# Shaping a minibinder against DNA gyrase subunit A

A single phenylalanine, the only one in the target chain, lies on a loop at the edge of a largely helical site rich in charged and polar residues. The target is DNA gyrase subunit A from Pseudonocardia, possibly just one domain of it, and the binder is a 67-residue miniprotein. All structures and outcomes below were computed, and none was measured in a laboratory.

Target sequence: MRPEGPQFSPEEHAEQLRLARERLAQLESLDLALGRWREVVEAIAASANRAEAVAALRGLLGVDENGAHSIVQLQWARLTRDTVGHIRQEIEEIRRDIDQLGG

Starting binder: MRVKSPEDFLRLMVREVKRARRKFRENPDDGEKREYYLKRINLLEERIRWHVELFPDDPEEAEKLLQ

The two are predicted to dock like this:
Amino acid sequence: MRPEGPQFSPEEHAEQLRLARERLAQLESLDLALGRWREVVEAIAASANRAEAVAALRGLLGVDENGAHSIVQLQWARLTRDTVGHIRQEIEEIRRDIDQLGG
Amino acid sequence: MRVKSPEDFLRLMVREVKRARRKFRENPDDGEKREYYLKRINLLEERIRWHVELFPDDPEEAEKLLQ
Repeated sequence: MRPEGPQFSPEEHAEQLRLARERLAQLESLDLALGRWREVVEAIAASANRAEAVAALRGLLGVDENGAHSIVQLQWARLTRDTVGHIRQEIEEIRRDIDQLGG
Repeated sequence: MRVKSPEDFLRLMVREVKRARRKFRENPDDGEKREYYLKRINLLEERIRWHVELFPDDPEEAEKLLQ
């Protein structure tokens, strides 16, 4: 069993690393927002529209644009224990993937 | 493509699963590559399903993108 997987083209390696990094940033943004949910709700409620809410969350949490949009679009009804557990599990999996890819 | 929203990221994942499916078909004689791409397809499809669970704006659109 190989820890880093087969060697492929530099372009393929870069694309896999980019995908992993983008997903990690998204999921870490969600996890951060879930831990500070009162602040997130207050910031959204104080905003005039979605664009202001996104900007406020970027400032509040230090997340990137995709992260802030993801927080605004997250449905509360989907935040069962299993779903939150999956977010945290996938974060750990992706961190291992990035490490194996050398990034 | 710059990822600015969950929809942008969904499109990126779908592009990557389609690429992995193509690479699987293009390598009929390389068992190591076939096993790798099959595992990658399965991983990406599972991540797409979870993405739709978190952001269920258009589950039919996600299924269309996967075809």

Each mutant was built on the best design so far, called the incumbent, and compared with it. Residues belong to the binder unless assigned to the target.

## 1. M1N and W50A

The M1N/W50A mutant was predicted to perform worse than the starting design. W50, in helix 2, had rested against target T83 and H86 and hydrogen-bonded to the latter, while the backbone of M1 bonded to target R18. No reliable pose emerged. Removing the indole was a plausible cause, though M1N was not tested separately.

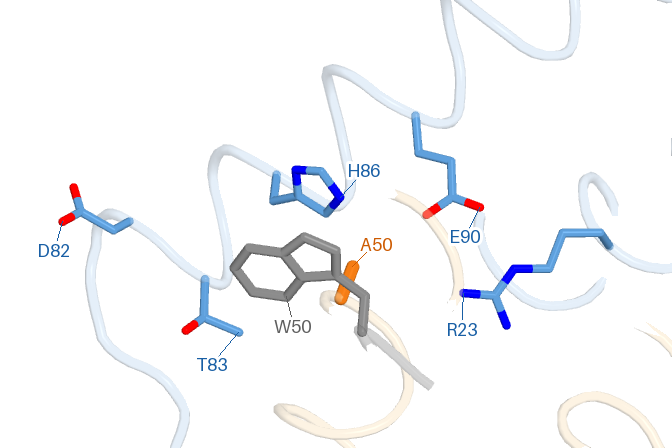
W50A near target T83 and H86, with the old side chain gray, the new one orange and target residues blue. The close-ups each come from a single predicted structure, whose polar contacts are dashed; the text counts only contacts that most of the models share.

## 2. Y36R and Y37F

The calculations indicated that Y36R with Y37F disfavored complex formation. These helix 2 tyrosines had covered target P6 and F8 and hydrogen-bonded to target Q16 and E12, respectively. The replacements removed one ring and both hydroxyls, and the binder could no longer be placed with confidence.

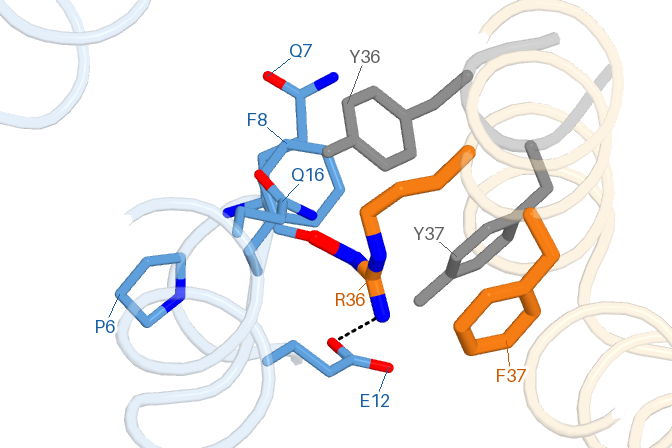
Y36R and Y37F beside target P6, F8, E12 and Q16.

## 3. E32S, R47M and H51R

Combining E32S, R47M and H51R pointed to a large loss of predicted affinity. Along helix 2, E32 had paired with target R2, R47 with target E90, E93 and D97, and H51 had hydrogen-bonded to target R23. The new pose was uncertain. Methionine cannot form salt bridges, and an arginine at 51 may have been repelled by target R23.

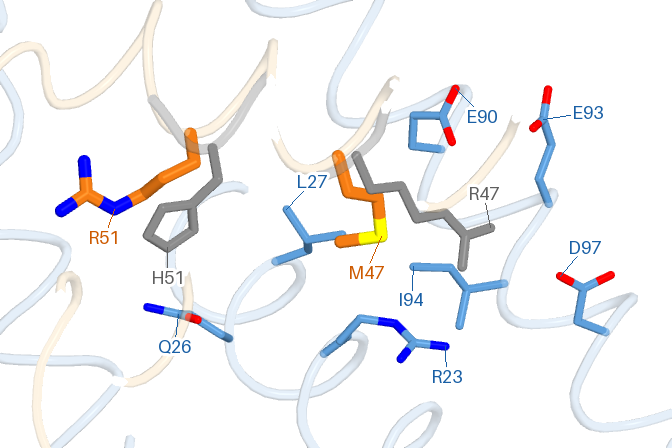
R47M and H51R near target R23, E90, E93 and D97.

## 4. R2D and L12H

With R2D and L12H, predicted affinity declined. R2 had made no steady contact, whereas L12, in helix 1, had leaned on target L19. Histidine is a more polar partner for leucine, but without a dependable pose the cause remained open.

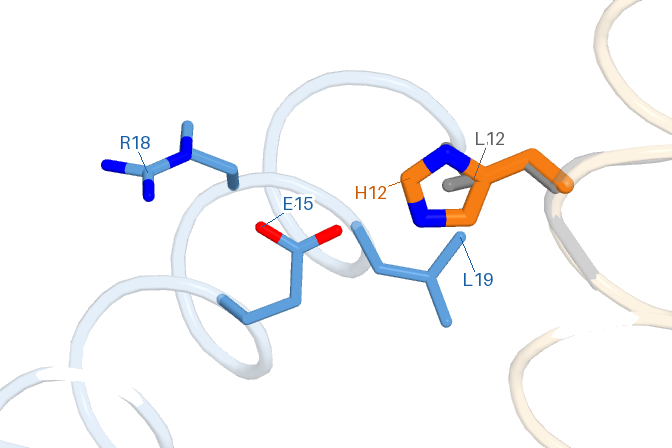
L12H beside target E15, R18 and L19.

## 5. E32D and F55A

The E32D/F55A mutant performed worse than the incumbent in the model. F55, at the end of helix 2, had nestled among target L30, S70, Q73 and L74. No convincing complex formed. Losing that ring seemed more disruptive than shortening E32 while keeping its charge, although the effects were not separated.

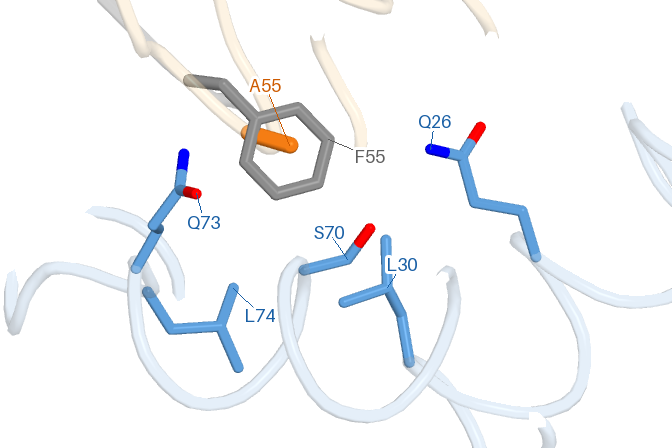
F55A among target L30, S70, Q73 and L74.

## 6. P6Y and R40T

P6Y with R40T was computed to disfavor association. P6, at the start of helix 1, had fitted against target H69, S70 and Q73, and R40 had lain against target Q16. The binder found no settled position. Tyrosine may have been too bulky, or threonine too short.

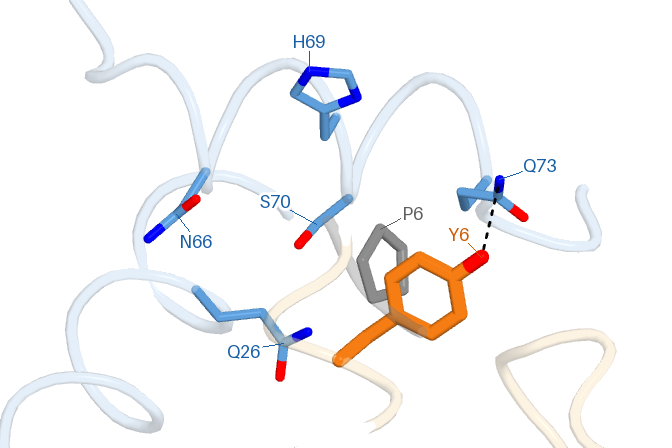
P6Y near target H69, S70 and Q73.

## 7. E16Q and R47Y

E16Q and R47Y together brought a predicted gain in affinity, and this mutant became the incumbent. E16, in helix 1, had sat near the like-charged target E15; glutamine instead hydrogen-bonded to that residue's backbone and still touched target L19. Y47 gave up the arginine's salt bridges to lie against target L19 and R23, and L44 also reached target L19. Relieved repulsion and fuller burial of that leucine may have outweighed the losses, which included the H51 hydrogen bond.

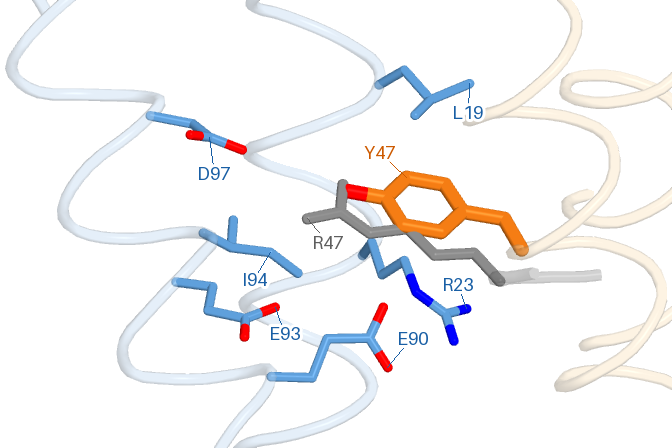
R47Y with target L19, R23, E90, E93 and D97.

## 8. R2P and E53F

R2P with E53F improved on the incumbent's predicted affinity, and both were carried forward. Position 2 only grazed target R18 before and after. In helix 2, F53 exchanged a salt bridge with target R78 for packing and a backbone hydrogen bond, and P56 also met that arginine. Arginine offers a flat, partly nonpolar surface, which may explain why a ring suited it.

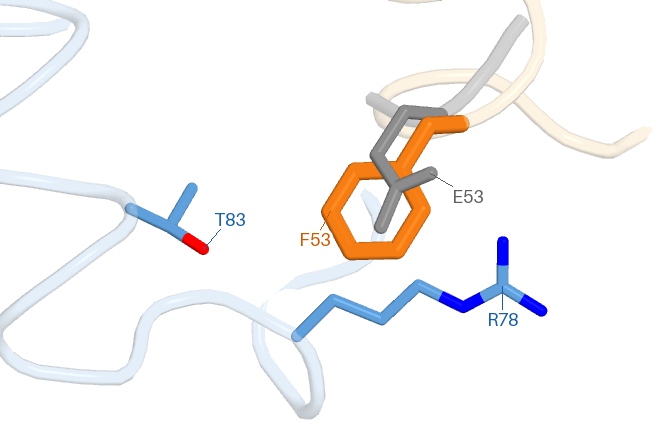
E53F beside target R78 and T83.

## 9. Y37F and Y47R

The Y37F/Y47R mutant was predicted to perform far worse than the incumbent. F37 touched target F8 but could not hydrogen-bond to target E12. R47 left target L19 and R23 and regained its salt bridges to target E90, E93 and D97. Meanwhile K4 and Q16 lost hydrogen bonds to the target backbone. In this setting, the restored charge pairs apparently did not compensate.

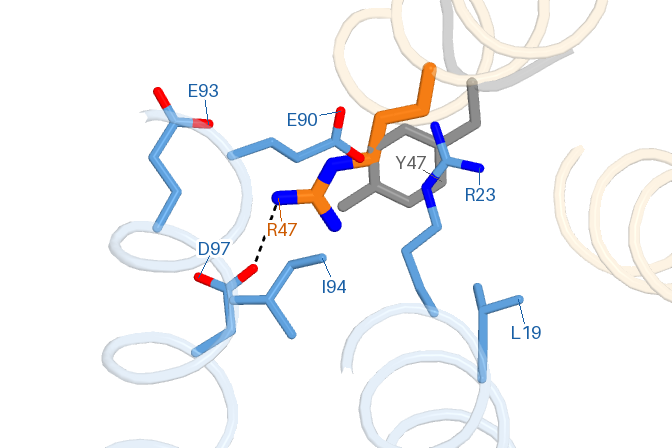
Y47R with target L19, R23 and the acidic E90, E93 and D97.

## 10. R15A, R19L, Y47R and E63D

The calculations indicated that R15A, R19L, Y47R and E63D jointly disfavored the complex. In helix 1, A15 removed a charge close to target R18, while L19 traded a salt bridge with target E12 for packing on target F8 and E12. Position 63 stayed out of contact. R47 again moved to the acidic patch, and the same backbone bonds disappeared, suggesting a cost shared with the preceding mutant.

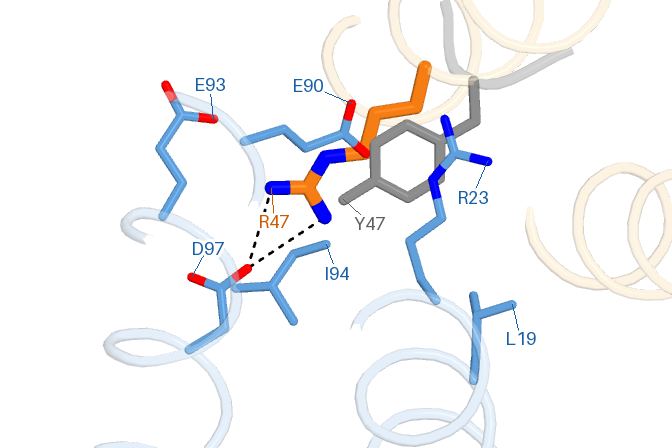
Y47R near target L19, R23, E90 and D97.

## 11. Q16F, Y36F and R40L

Q16F, Y36F and R40L together signaled a large predicted loss of affinity. Q16 had hydrogen-bonded to target E15, and Y36 to target Q16, which R40 also touched. None of the new side chains could form such bonds, and the pose became unreliable. Stripping so much polarity at once may have been too costly here.

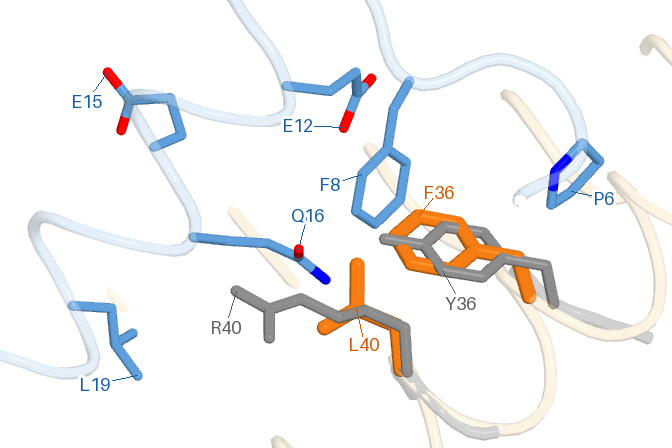
Y36F and R40L near target F8, E12 and Q16, with the mutant laid onto the earlier design's pose.

## 12. K23N and W50H

Under K23N and W50H, predicted affinity fell steeply. K23 had lacked a steady partner, and N23 merely brushed target E12. H50 still touched target H86 but hydrogen-bonded to target E90 instead, and distant backbone bonds were lost. As with W50A, a smaller side chain accompanied a decline, suggesting that the full indole mattered.

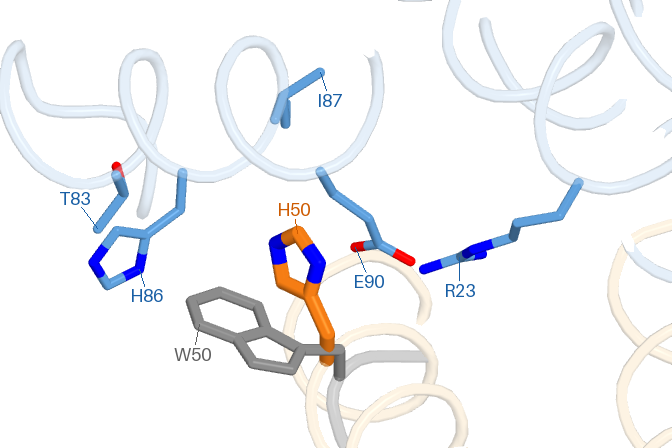
W50H beside target T83, H86 and E90.

## 13. Q16R, Y47N and F53Y

The mutant carrying Q16R, Y47N and F53Y performed far worse in the model. It yielded no trustworthy pose. Asparagine probably could not cover target L19 and R23 as Y47 had, but the glutamine bonded to target E15 and the ring against target R78 had changed too.

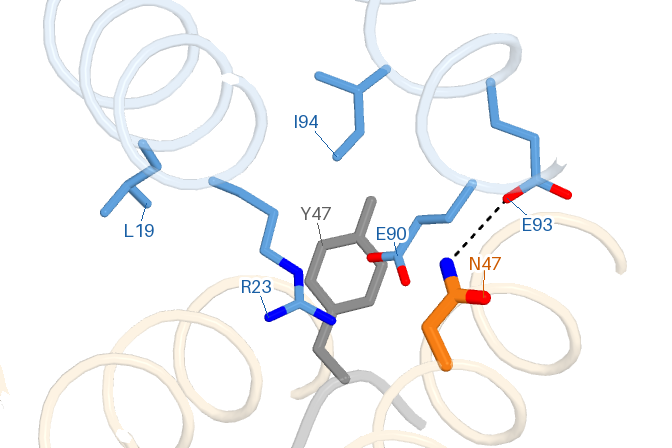
Y47N near target L19 and R23.

## 14. P6S and E32L

P6S with E32L was computed to disfavor the complex strongly. The binder's placement was again uncertain. Since E32 no longer had a steady partner, suspicion fell on serine, which offered less surface than proline to target H69, S70 and Q73.

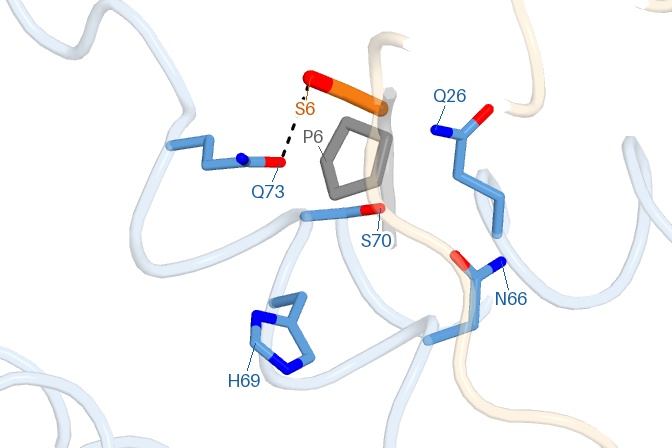
P6S beside target H69, S70 and Q73.

## 15. L12E, P56F and D57P

L12E, P56F and D57P produced a predicted affinity gain, and all were retained. In the loop after helix 2, F56 gave up proline's packing on target Q75 and R78, while P57, replacing an aspartate that scarcely reached target Q73, settled against target Q75. Both new residues bonded to target R78 through their backbones, suggesting a better-seated loop. R19 regained a salt bridge with target E15. The binder's E12 lay near that same acid, so its contacts did not explain the gain.

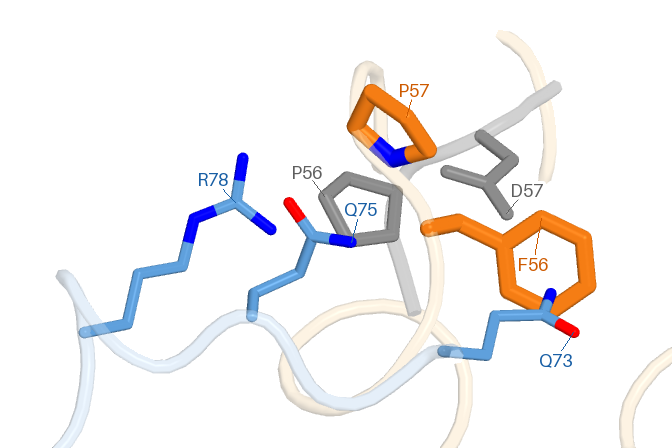
P56F and D57P beside target Q73, Q75 and R78.

## 16. P6Q, Q16F, Y37F and Y47R

With P6Q, Q16F, Y37F and Y47R, predicted affinity rose, giving a new incumbent. Q6 kept contact with target Q73 and hydrogen-bonded to target Q26, S70 and Q73, which proline's side chain could not do. F16 left target L19 to spread across target F8, E12, E15 and Q16. F37 lost its bond to target E12 and lay against target Q7 and F8, while R47 exchanged tyrosine's packing for a salt bridge to target D97.

All but P6Q had appeared in losing mutants. The new polar anchor, or the pairing of rings around target F8, may have changed their value, but no replacement was isolated.

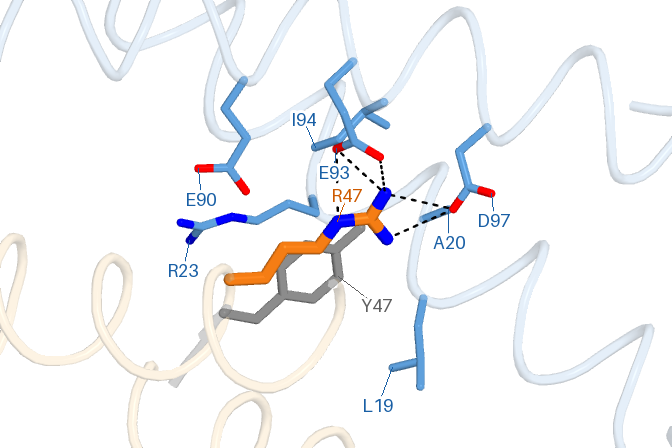
Y47R near target L19, R23 and D97.

## 17. M1P, R40L and I48V

The M1P/R40L/I48V mutant was predicted to perform on par with the incumbent and was not adopted. P1 hardly touched target D64, and position 48 remained out of contact. L40 surrendered a hydrogen bond to target Q16 and a salt bridge to target D97 but reached target F8. That packing, with added contacts from F16 and R47, may have balanced the loss.

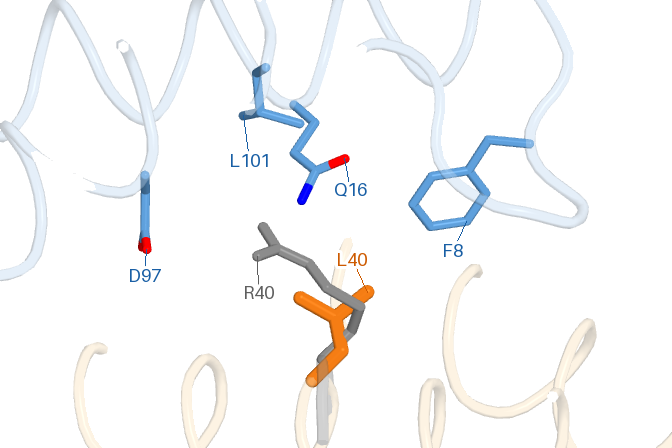
R40L among target F8, Q16, D97 and L101.

## 18. Q6A, R40H and F53L

The calculations indicated that Q6A, R40H and F53L disfavored complex formation. A6 kept only a backbone bond to target Q73, and H40 lost the arginine's polar contacts, barely reaching target Q16. L53 preserved the contacts with target R78. Because the preceding mutant had tolerated losing R40, the missing glutamine was the likelier cause.

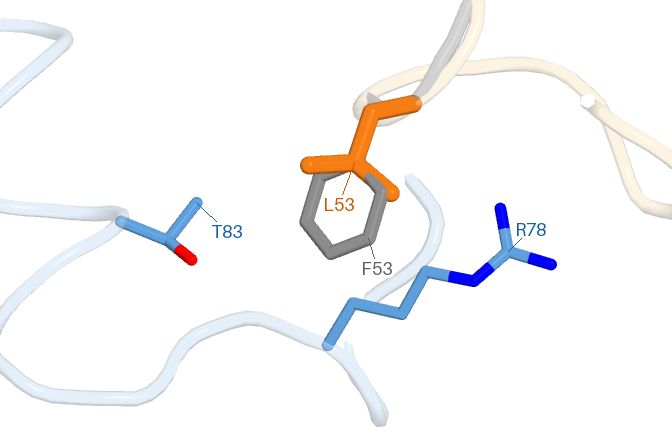
F53L beside target R78 and T83.

## 19. E12Y, F16Q and E32G

E12Y, F16Q and E32G pointed to a predicted loss of affinity. Y12 removed a charge near target E22 and hydrogen-bonded to target E15 and the backbone of target L19. However, the binder's Q16 touched only target L19, abandoning the patch around target F8, where K23 also lost contact. Position 32 had no steady partner either way. Losing the F16 ring plausibly outweighed the new bonds.

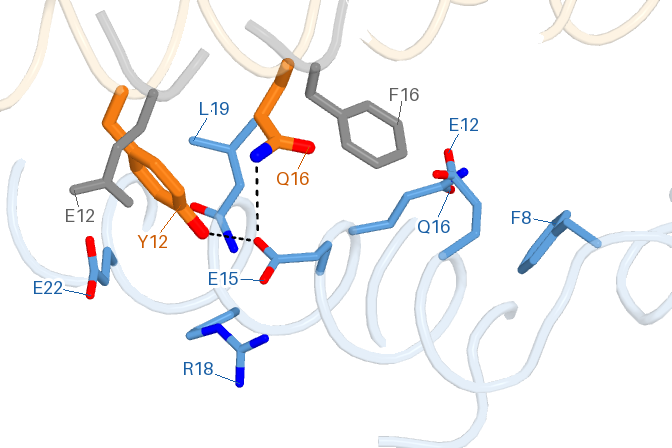
E12Y and F16Q near target F8, E15, L19 and E22.

## What the target wants from a binder

The best design overall was mutant 16, which had a confidently modelled interface and was predicted to bind far better than the start. It carried R2P, P6Q, L12E, E16F, Y37F, E53F, P56F and D57P.

Final binder: MPVKSQEDFLREMVRFVKRARRKFRENPDDGEKREYFLKRINLLEERIRWHVFLFFPDPEEAEKLLQ

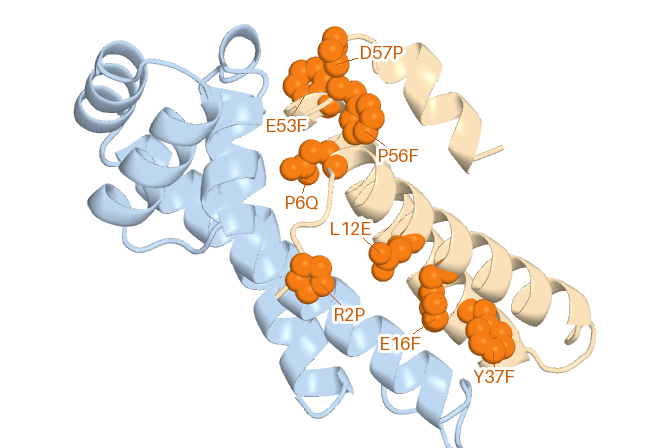
The whole final complex, with the target pale blue, the binder pale orange and side chains that differ from the start as orange spheres.

Although replacements were always tested in groups, the predictions favored rings at several anchors: F16, Y36 and F37 around target F8, W50 against target H86, and F55 beside target L30 and L74. F9, never varied, covered target L19 and R23. At position 6 they favored a glutamine able to bond with target Q26, S70 and Q73. Target R78 was well served by nonpolar packing from position 53 and backbone bonds from the following loop.

Charge pairs depended on context. R19 and K23 met the target's E12/E15 patch and R40 and R47 met target D97, yet position 40 tolerated leucine in one mutant, and the choice between arginine and tyrosine at 47 varied with the other replacements. The predictions argued against shrinking W50 or F55, against alanine, serine or tyrosine at 6, against methionine or asparagine at 47, and against removing the polar groups at 16, 36 and 40 all at once.